# Fitting a nanobody to a Clostridioides HTH domain-containing protein

The surface this nanobody covered lay mainly near the target's N-terminus, where a helix ran through a loop into a short strand, mixing hydrophobic side chains with charged ones. The target was an HTH domain-containing protein from an unclassified Clostridioides. All structures and binding outcomes here were computed, not measured.

Target sequence: MKKYYSEDVIKLLIKNINIEKMTNNSIVFTKEFKLHAVRENLEKGRFPKDIFLEAGIDLKIIGFDKPKDCLRRWRKIYLKQGEASLVSKSSRELNLKKKTNIKDELKRAKARIKYLEMENNFLKKIDALERTVIK

Starting nanobody (VHH, 117 residues): QVQLQESGGGLVQAGGSLRLSCAASGSTSSILAMGWYRQAPGKQRELVAVIKDDWTFYADSVKGRFTISRDNAKNTVYLQMDSLRPEDTAVYYCNAVLRTNPSIDYWGQGTQVTVSS

Here is the predicted structure of the unmutated complex.
């Protein structure tokens, strides 16, 4: 869904430490917030909407589905490429530095992914129920 | 806490230019964003421009005419105002928001900009 952000909304949201920048049509969240949100969702089982609300982000402004959509995208990136991948264009350099011990890292990552996928399936069920009740 | 001191205001003819400066002191390492607002007589204070790290934002009424910039070494933010119009006449306020408590706005004393036709 395409959003237009008025100057009043931009004035309000630029004060949020978790927002890196905005235009009238986009919001870019900080790397720190994206990592925080992914970890809270995957490791602690917190709902995407609660993570955003506790970060001071008004869901009426960004859209009630935005937290779920962001977390879906960020989890996918994080699980494939690690936490450095949430840092925009510089992630290639970080990936090159991690070539050592790749076999061990791959084994641990596969085990972690399997565990997190079970948690993710549970969270999807709860999130779907919340959207039905809210809407 | 931060303290903000504006300078550079004055009287200028329409079509002219002015450069405002805002020097920040105090807890400047905690600054999240800085910007310029303006208030004309009988009107509400309105956003003019904001700078946050390398990102800038401009109100539609000033896009293409005003430029905000920052000198990190001096903790100073500038507003270059070109192609000034009588409707730009206002008191211009420097604003800062801190990471430690973003809900609190810090303001300078304001500097008068008057654009004569």
């Amino acid at each position: 869904m395409k959003k237009y952000y008025s100057e009043d909304v931009i004035k309000l949201l630029i004060k949020n430490i978790n927002i890196e920048k905005m235009t009238n049509n986009s919001i870019v969240f900080t790397k720190e917030f994206k990592l925080h949100a992914v970890r809270e969702n995957l490791e602690k089982g917190r709902f995407p909407k609660d993570i955003f609300l506790e970060a001071g982000i008004d869901l009426k402004i960004i859209g009630f589905d935005k937290p779920k959509d962001c977390l879906r995208r960020w989890r996918k990136i994080y699980l494939k490429q690690g936490e450095a991948s949430l840092v925009s264009k510089s992630s290639r350099e970080l990936n090159l530095k991690k070539k050592t011990n790749i076999k061990d890292e791959l084994k641990r990552a596969k085990a972690r992914i399997k565990y997190l996928e079970m948690e993710n399936n549970f969270l999807k069920k709860i999130d779907a129920l919340e959207r039905t009740v809210i809407k | 806490q931060v303290q903000l001191q504006e300078s550079g205001g004055g009287l200028v003819q329409a079509g002219g230019s002015l450069r405002l400066s805002c020097a920040a002191s105090g807890s400047t390492s905690s600054i999240l964003a800085m910007g310029w607002y303006r208030q004309a007589p009988g009107k509400q204070r309105e956003l003019v421009a904001v700078i946050k790290d390398d990102w800038t934002f401009y109100a539609d009424s000033v896009k293409g005419r005003f430029t905000i910039s920052r000198d990190n070494a001096k903790n100073t933010v500038y507003l270059q105002m070109d192609s000034l119009r009588p409707e730009d006449t206002a008191v211009y306020y420097c604003n800062a928001v801190l990471r430690t408590n973003p809900s609190i706005d810090y303001w300078g004393q304001g500097t008068q900009v008057t654009v004569s036709s």

Numbering ran sequentially along each chain, not by an antibody scheme. In the starting model, the binder's CDR1 rested Leu32 against target Lys15 and Ile17. In CDR2, Val50, Trp55 and Phe57 together covered target Glu7, Ile10, Ile14, Lys21 and Met22, while binder Lys52 hydrogen-bonded to the target backbone. From CDR3, Val97, Pro102 and Asp105 gathered around target Lys15.

Each candidate was made from the best design so far, called the baseline, and compared with it.

## 1. V50F and P102D

With V50F and P102D, the binder was predicted to grip the target about as well as before. Binder Val50 had packed against target Ile14, and binder Pro102 against target Lys15. Phenylalanine added bulk and aspartate offered a charge complementary to the lysine, but the candidate could not be placed reliably enough to show either interaction. The replacements may each have been neutral or may have cancelled out. Neither was kept.

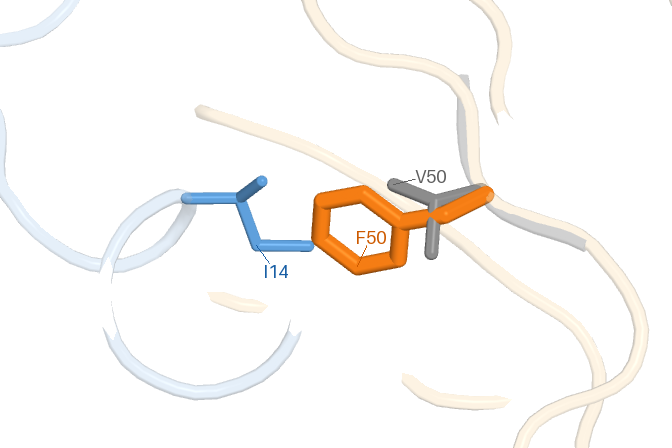
V50F laid onto the earlier design's pose, with the old side chain in gray, the new one in orange and target Ile14 in blue. Here and below, any dashes link polar atoms that lie close in one sampled model; some don't hold up in repeat predictions, and the text doesn't count them.

## 2. L32F

With L32F in place, the binder plausibly bound less well, according to the prediction. Leu32 in CDR1 had lain against target Lys15 and Ile17, and no dependable pose emerged for the phenylalanine. Both side chains are hydrophobic, so the larger, flatter ring may simply have fitted poorly. Leucine stayed.

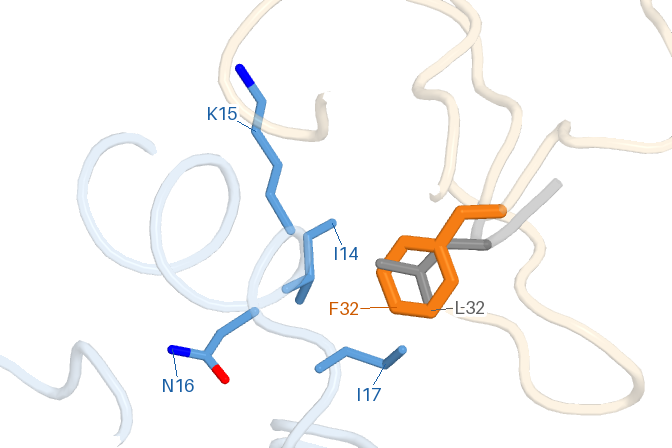
L32F beside target Ile14, Lys15, Asn16 and Ile17.

## 3. S103P

Computed binding strength for the S103P variant seemed higher than for the baseline. Ser103 in CDR3 had made no consistent contact, whereas the proline packed against target Lys15, and neighbouring binder Pro102 lost its own contact with that residue. Lysine carries a long hydrocarbon stem beneath its charge, so a nonpolar side chain may have suited this neighbourhood better than serine's hydroxyl. S103P was carried forward.

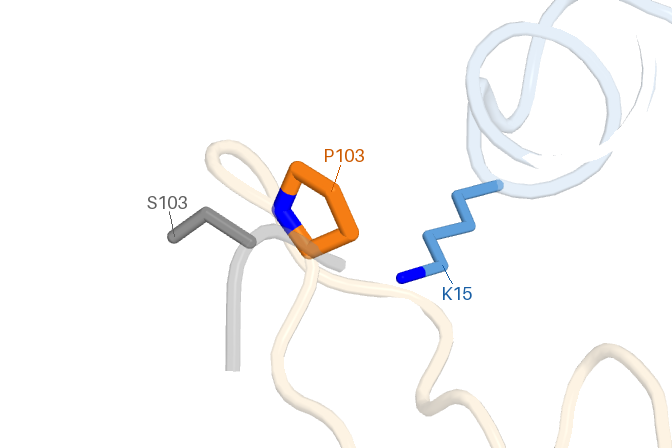
S103P shown with target Lys15.

## 4. W55D

The W55D replacement fell far short of the baseline in predicted binding. Trp55 in CDR2 had spread across target Ile14, Lys21 and Met22 and hydrogen-bonded to the Met22 backbone. The variant's placement was uncertain, but aspartate offers neither the broad face of an indole nor its NH donor, which probably explained the loss. Tryptophan was retained.

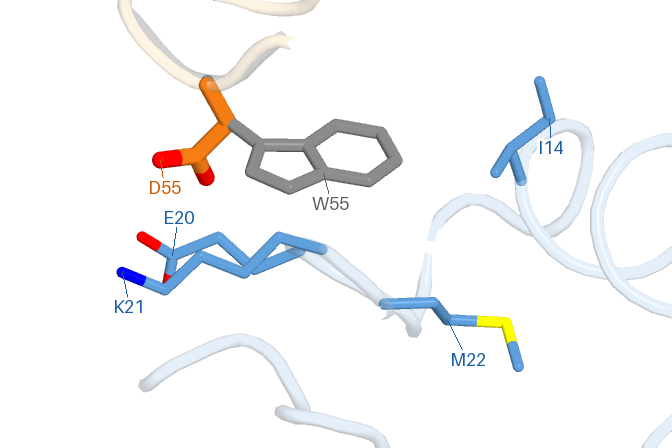
W55D laid onto the earlier pose, with target Ile14, Glu20, Lys21 and Met22.

## 5. T100N

Modelled in complex with the target, the T100N variant was seemingly a weaker binder. Thr100 in CDR3 had only grazed target Ile17, and the asparagine variant had no trustworthy pose. So faint a contact did not explain the result, although the branched threonine might have helped shape the loop. The replacement was dropped.

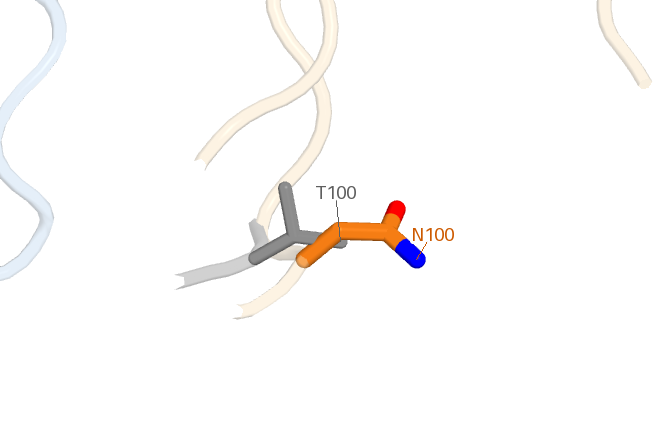
T100N laid onto the earlier pose, with no target residue close enough to be drawn.

## 6. F57I

F57I was expected to weaken binding greatly. Phe57 in CDR2 had packed against Glu7 and Ile10, about a turn apart on the target helix. Isoleucine preserved the hydrophobic character, but its shorter, branched shape may have been unable to cover the same stretch. Without a reliable pose, that remained an inference. Phenylalanine stayed.

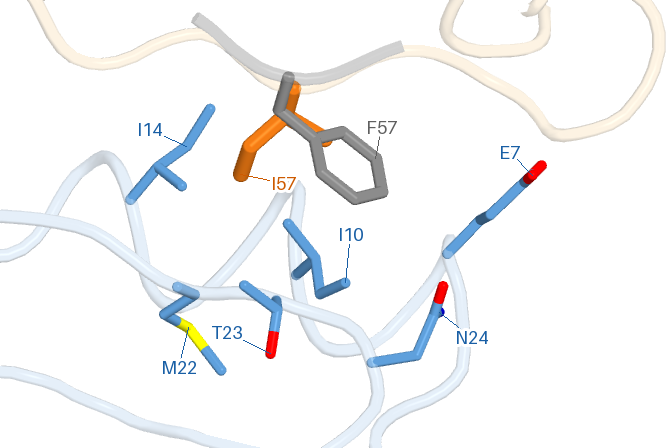
F57I laid onto the earlier pose, with target Glu7, Ile10, Ile14, Met22, Thr23 and Asn24.

## 7. A33L

With A33L, the binder gripped the target better in the prediction. Ala33 in CDR1 had lacked a lasting contact, while the longer leucine reached target Ile14, already touched by binder Val50 and Trp55. The likely benefit was fuller burial of that hydrophobic side chain, using space that alanine's methyl group could not fill. A33L joined S103P in the baseline.

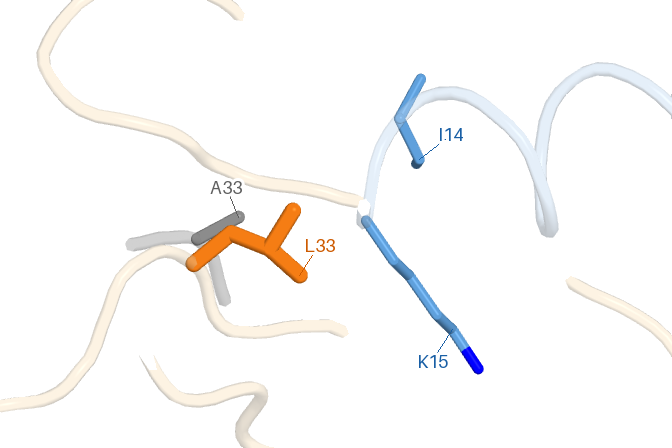
A33L beside target Ile14 and Lys15.

## 8. K52A and N101K

With K52A and N101K in place, the modelled binder plausibly bound far more weakly. Lys52 in CDR2 had hydrogen-bonded to the backbone of target Ile19 and packed against target Glu20. Asn101 in CDR3 had merely brushed target Ile17, Glu54, Ala55 and Gly56.

The candidate's pose was unresolved. Alanine removed a hydrogen-bond donor, and the new lysine brought length and charge to another part of the interface. Either could have hurt, and their effects could not be separated. Both were discarded.

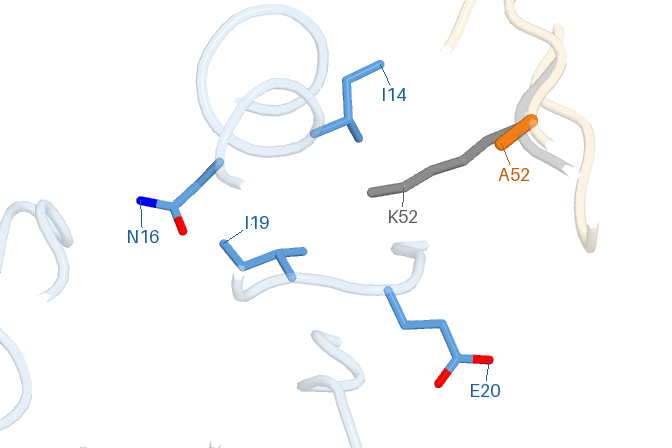
K52A laid onto the earlier pose, with target Ile14, Asn16, Ile19 and Glu20.

## 9. D105K

Predicted binding strength for the D105K variant seemed far below that of the baseline. Asp105 in CDR3 had packed against target Lys15 and formed a salt bridge with it. The new lysine could not be located with confidence, but reversing the charge presumably exchanged that attraction for repulsion. The baseline kept its aspartate.

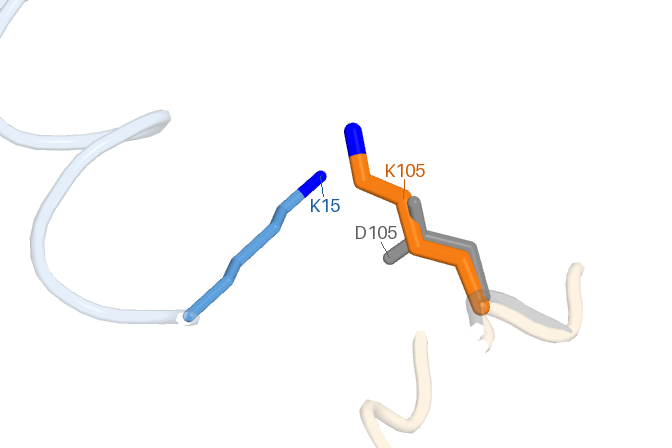
D105K laid onto the earlier pose, with target Lys15.

## 10. L33R and W55R

Together, L33R and W55R underperformed the baseline by a wide margin in computed binding. Binder Leu33 and Trp55 had both covered target Ile14, with the tryptophan extending over target Lys21 and Met22. No clear pose was found for the arginines. Charged groups are costly to bury against hydrophobic side chains, which offered a likely reason, though it did not show how much each replacement contributed. Neither was adopted.

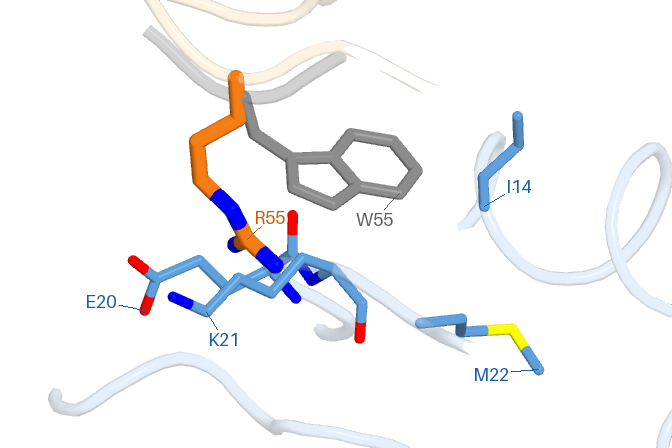
W55R laid onto the earlier pose, with target Ile14, Glu20, Lys21 and Met22.

## 11. F57I

The F57I variant, now modelled on the baseline containing Leu33, was seemingly a much weaker binder. Binder Phe57 had still rested on target Glu7 and Ile10, and the isoleucine variant again lacked a convincing placement. The added packing from CDR1 apparently did not make the ring dispensable, and the baseline was unchanged.

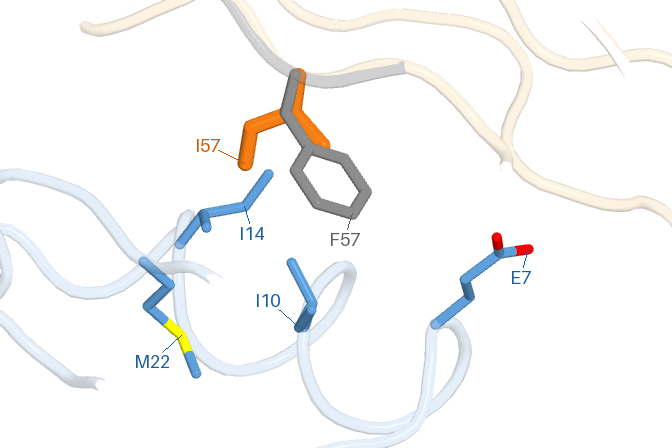
F57I laid onto the earlier pose, with target Glu7, Ile10, Ile14 and Met22.

## 12. P103L

P103L was expected to leave binding about where it was. Binder Pro103 had packed against target Lys15. Leucine made no persistent contact, but binder Pro102 regained its place against that lysine, so the loop seemed able to cover it from either position. This also suggested that the earlier gain over serine did not strictly require proline's rigid ring. With no advantage to switching, Pro103 stayed.

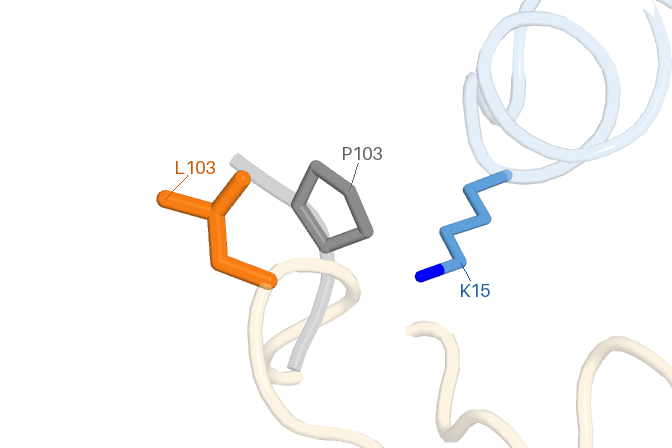
P103L shown with target Lys15.

## 13. F57V

With F57V, the binder's predicted grip on the target was far poorer. The replacement removed the ring that had lain against target Glu7 and Ile10, and the new contacts could not be established. Valine is branched like isoleucine and smaller still, so the result fitted the idea that this site needed reach and a broad face. It was not kept.

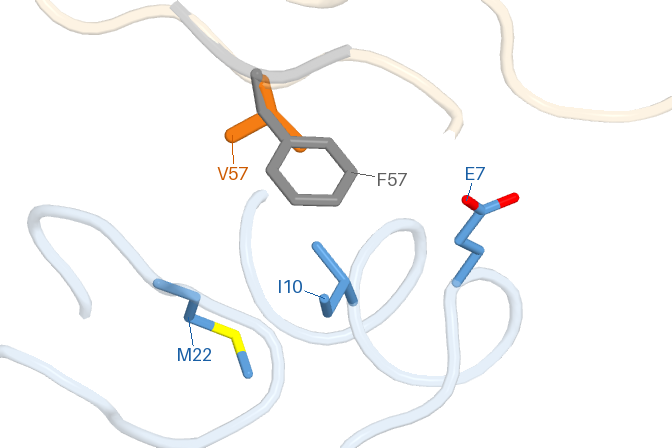
F57V laid onto the earlier pose, with target Glu7, Ile10 and Met22.

## 14. W55D

With W55D placed in the baseline containing Leu33, the binder plausibly bound far worse, as computed. Binder Trp55 had packed against target Ile14, Lys21 and Met22, while the aspartate variant gave no settled pose. This baseline's model lacked the tryptophan's hydrogen bond to Met22, so the repeated penalty pointed toward lost packing or an unwelcome charge more than toward that bond. Trp55 remained.

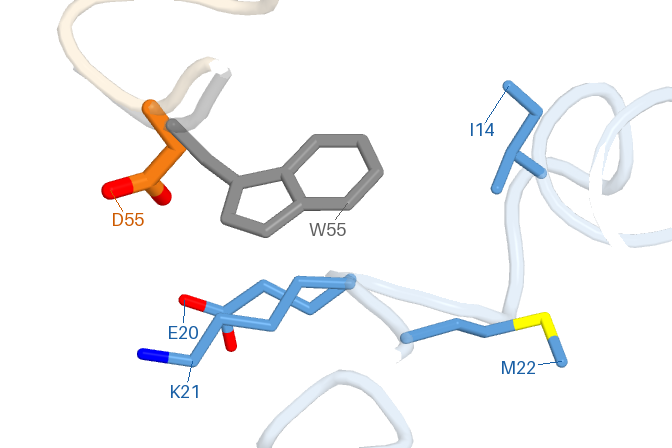
W55D overlaid on the earlier pose, beside target Ile14, Glu20, Lys21 and Met22.

## 15. N101Q and D105E

Modelled binding strength for the variant with N101Q and D105E seemed higher than for the baseline. Each replacement lengthened a CDR3 side chain by one methylene while preserving its functional group. Binder Asn101 had only skimmed target Ile17, Glu54, Ala55 and Gly56, whereas glutamine hydrogen-bonded to the backbone of Glu54 and Ala55 and packed against Ala55. Binder Glu105 kept the packing and salt bridge that aspartate had made with target Lys15.

The extra reach of the amide was a plausible source of the gain, but glutamate could also have improved the salt bridge's geometry, and neither was tried alone. Both were carried forward.

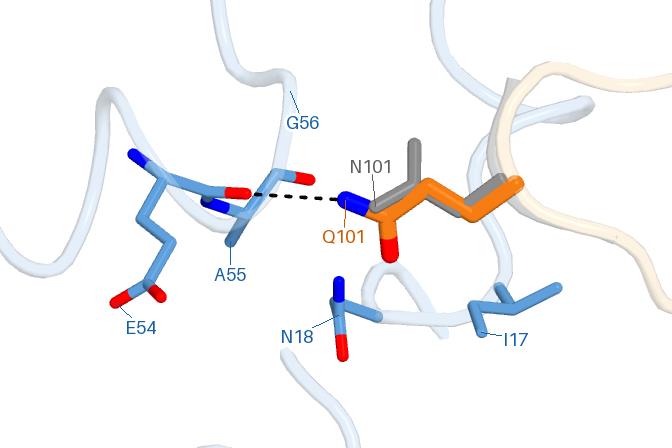
N101Q beside target Ile17, Asn18, Glu54, Ala55 and Gly56.

## 16. F57I

Set against the baseline with Gln101 and Glu105, F57I came out far behind in predicted binding. This time the new contacts could be read: binder Ile57 packed against target Ile14, whereas phenylalanine had covered target Glu7 and Ile10. Touching an already well-covered residue apparently did not repay leaving the earlier part of the helix. Phe57 was retained.

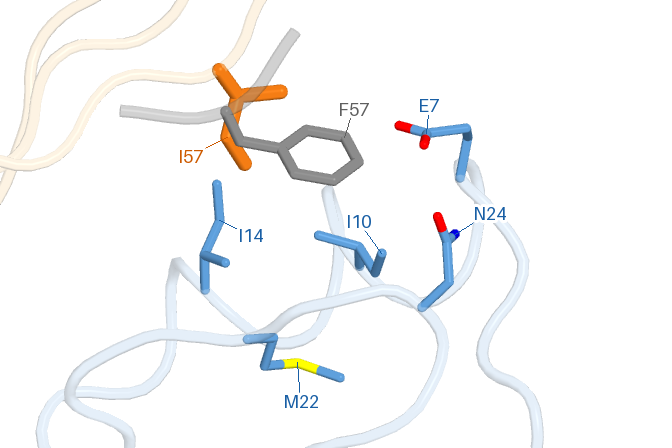
F57I beside target Glu7, Ile10, Ile14, Met22 and Asn24.

## 17. Y58H

Modelled with the target, the Y58H variant was seemingly little different as a binder. Tyr58 in CDR2 had made only glancing contact with target Glu7, and histidine made no regular contact at all. There was probably little interaction to lose at this position. The baseline kept tyrosine.

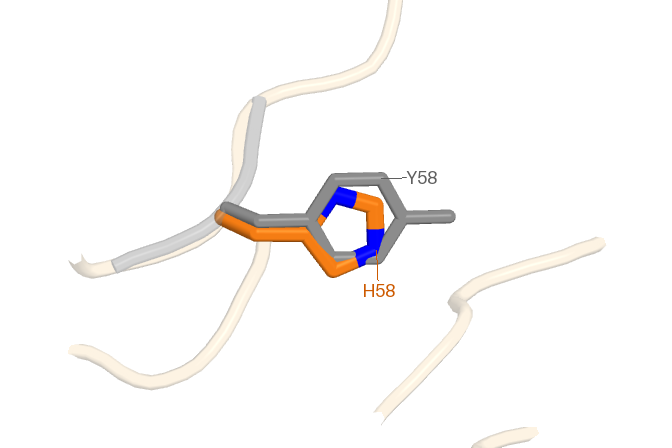
Y58H, with no target residue close enough to be drawn.

## The resulting design

The best design was candidate 15, which carried A33L, N101Q, S103P and D105E. Its predicted binding was far better than that of the starting nanobody, although confidence in the modelled interface was only moderate.

Final sequence: QVQLQESGGGLVQAGGSLRLSCAASGSTSSILLMGWYRQAPGKQRELVAVIKDDWTFYADSVKGRFTISRDNAKNTVYLQMDSLRPEDTAVYYCNAVLRTQPPIEYWGQGTQVTVSS

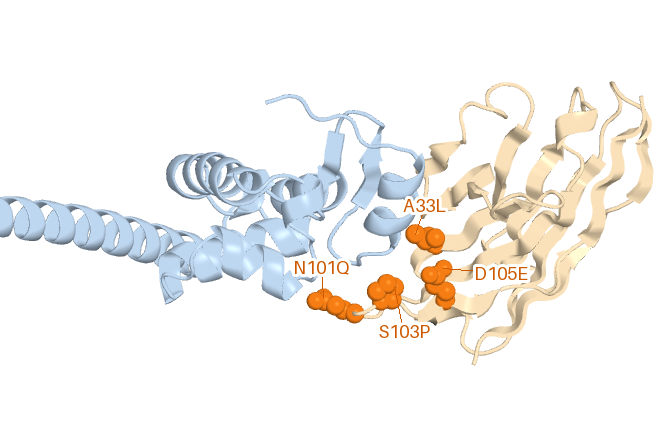
The whole final complex, with the target in pale blue, the binder in pale orange and the side chains that differ from the start as orange spheres.

## What this target wanted from a binder

The predictions favored hydrophobic cover around target Ile14, supplied by binder Leu33, Val50 and Trp55. They also strongly favored keeping the aromatic pair in CDR2, with Trp55 reaching target Lys21 and Met22, and Phe57 lying over target Glu7 and Ile10.

Around target Lys15, the favored design combined nonpolar packing from binder Leu32, Val97 and Pro103 with an acidic side chain at position 105. Target backbone groups were met by long polar side chains, with binder Lys52 reaching target Ile19 and binder Gln101 reaching target Glu54 and Ala55, though those binder positions were only changed in paired replacements. Framework Leu47 and Asp60 contacted target Lys11 and Glu7, respectively, but were never varied.

The clearest things to avoid in the binder, by these predictions, were aspartate at 55, isoleucine or valine at 57, lysine at 105, arginines at 33 and 55 together, and K52A combined with N101K. Phenylalanine at 32 and asparagine at 100 carried smaller penalties. Overall, the predictions favored keeping the aromatic contacts and the salt bridge while giving poorly engaged positions a side chain able to reach the target.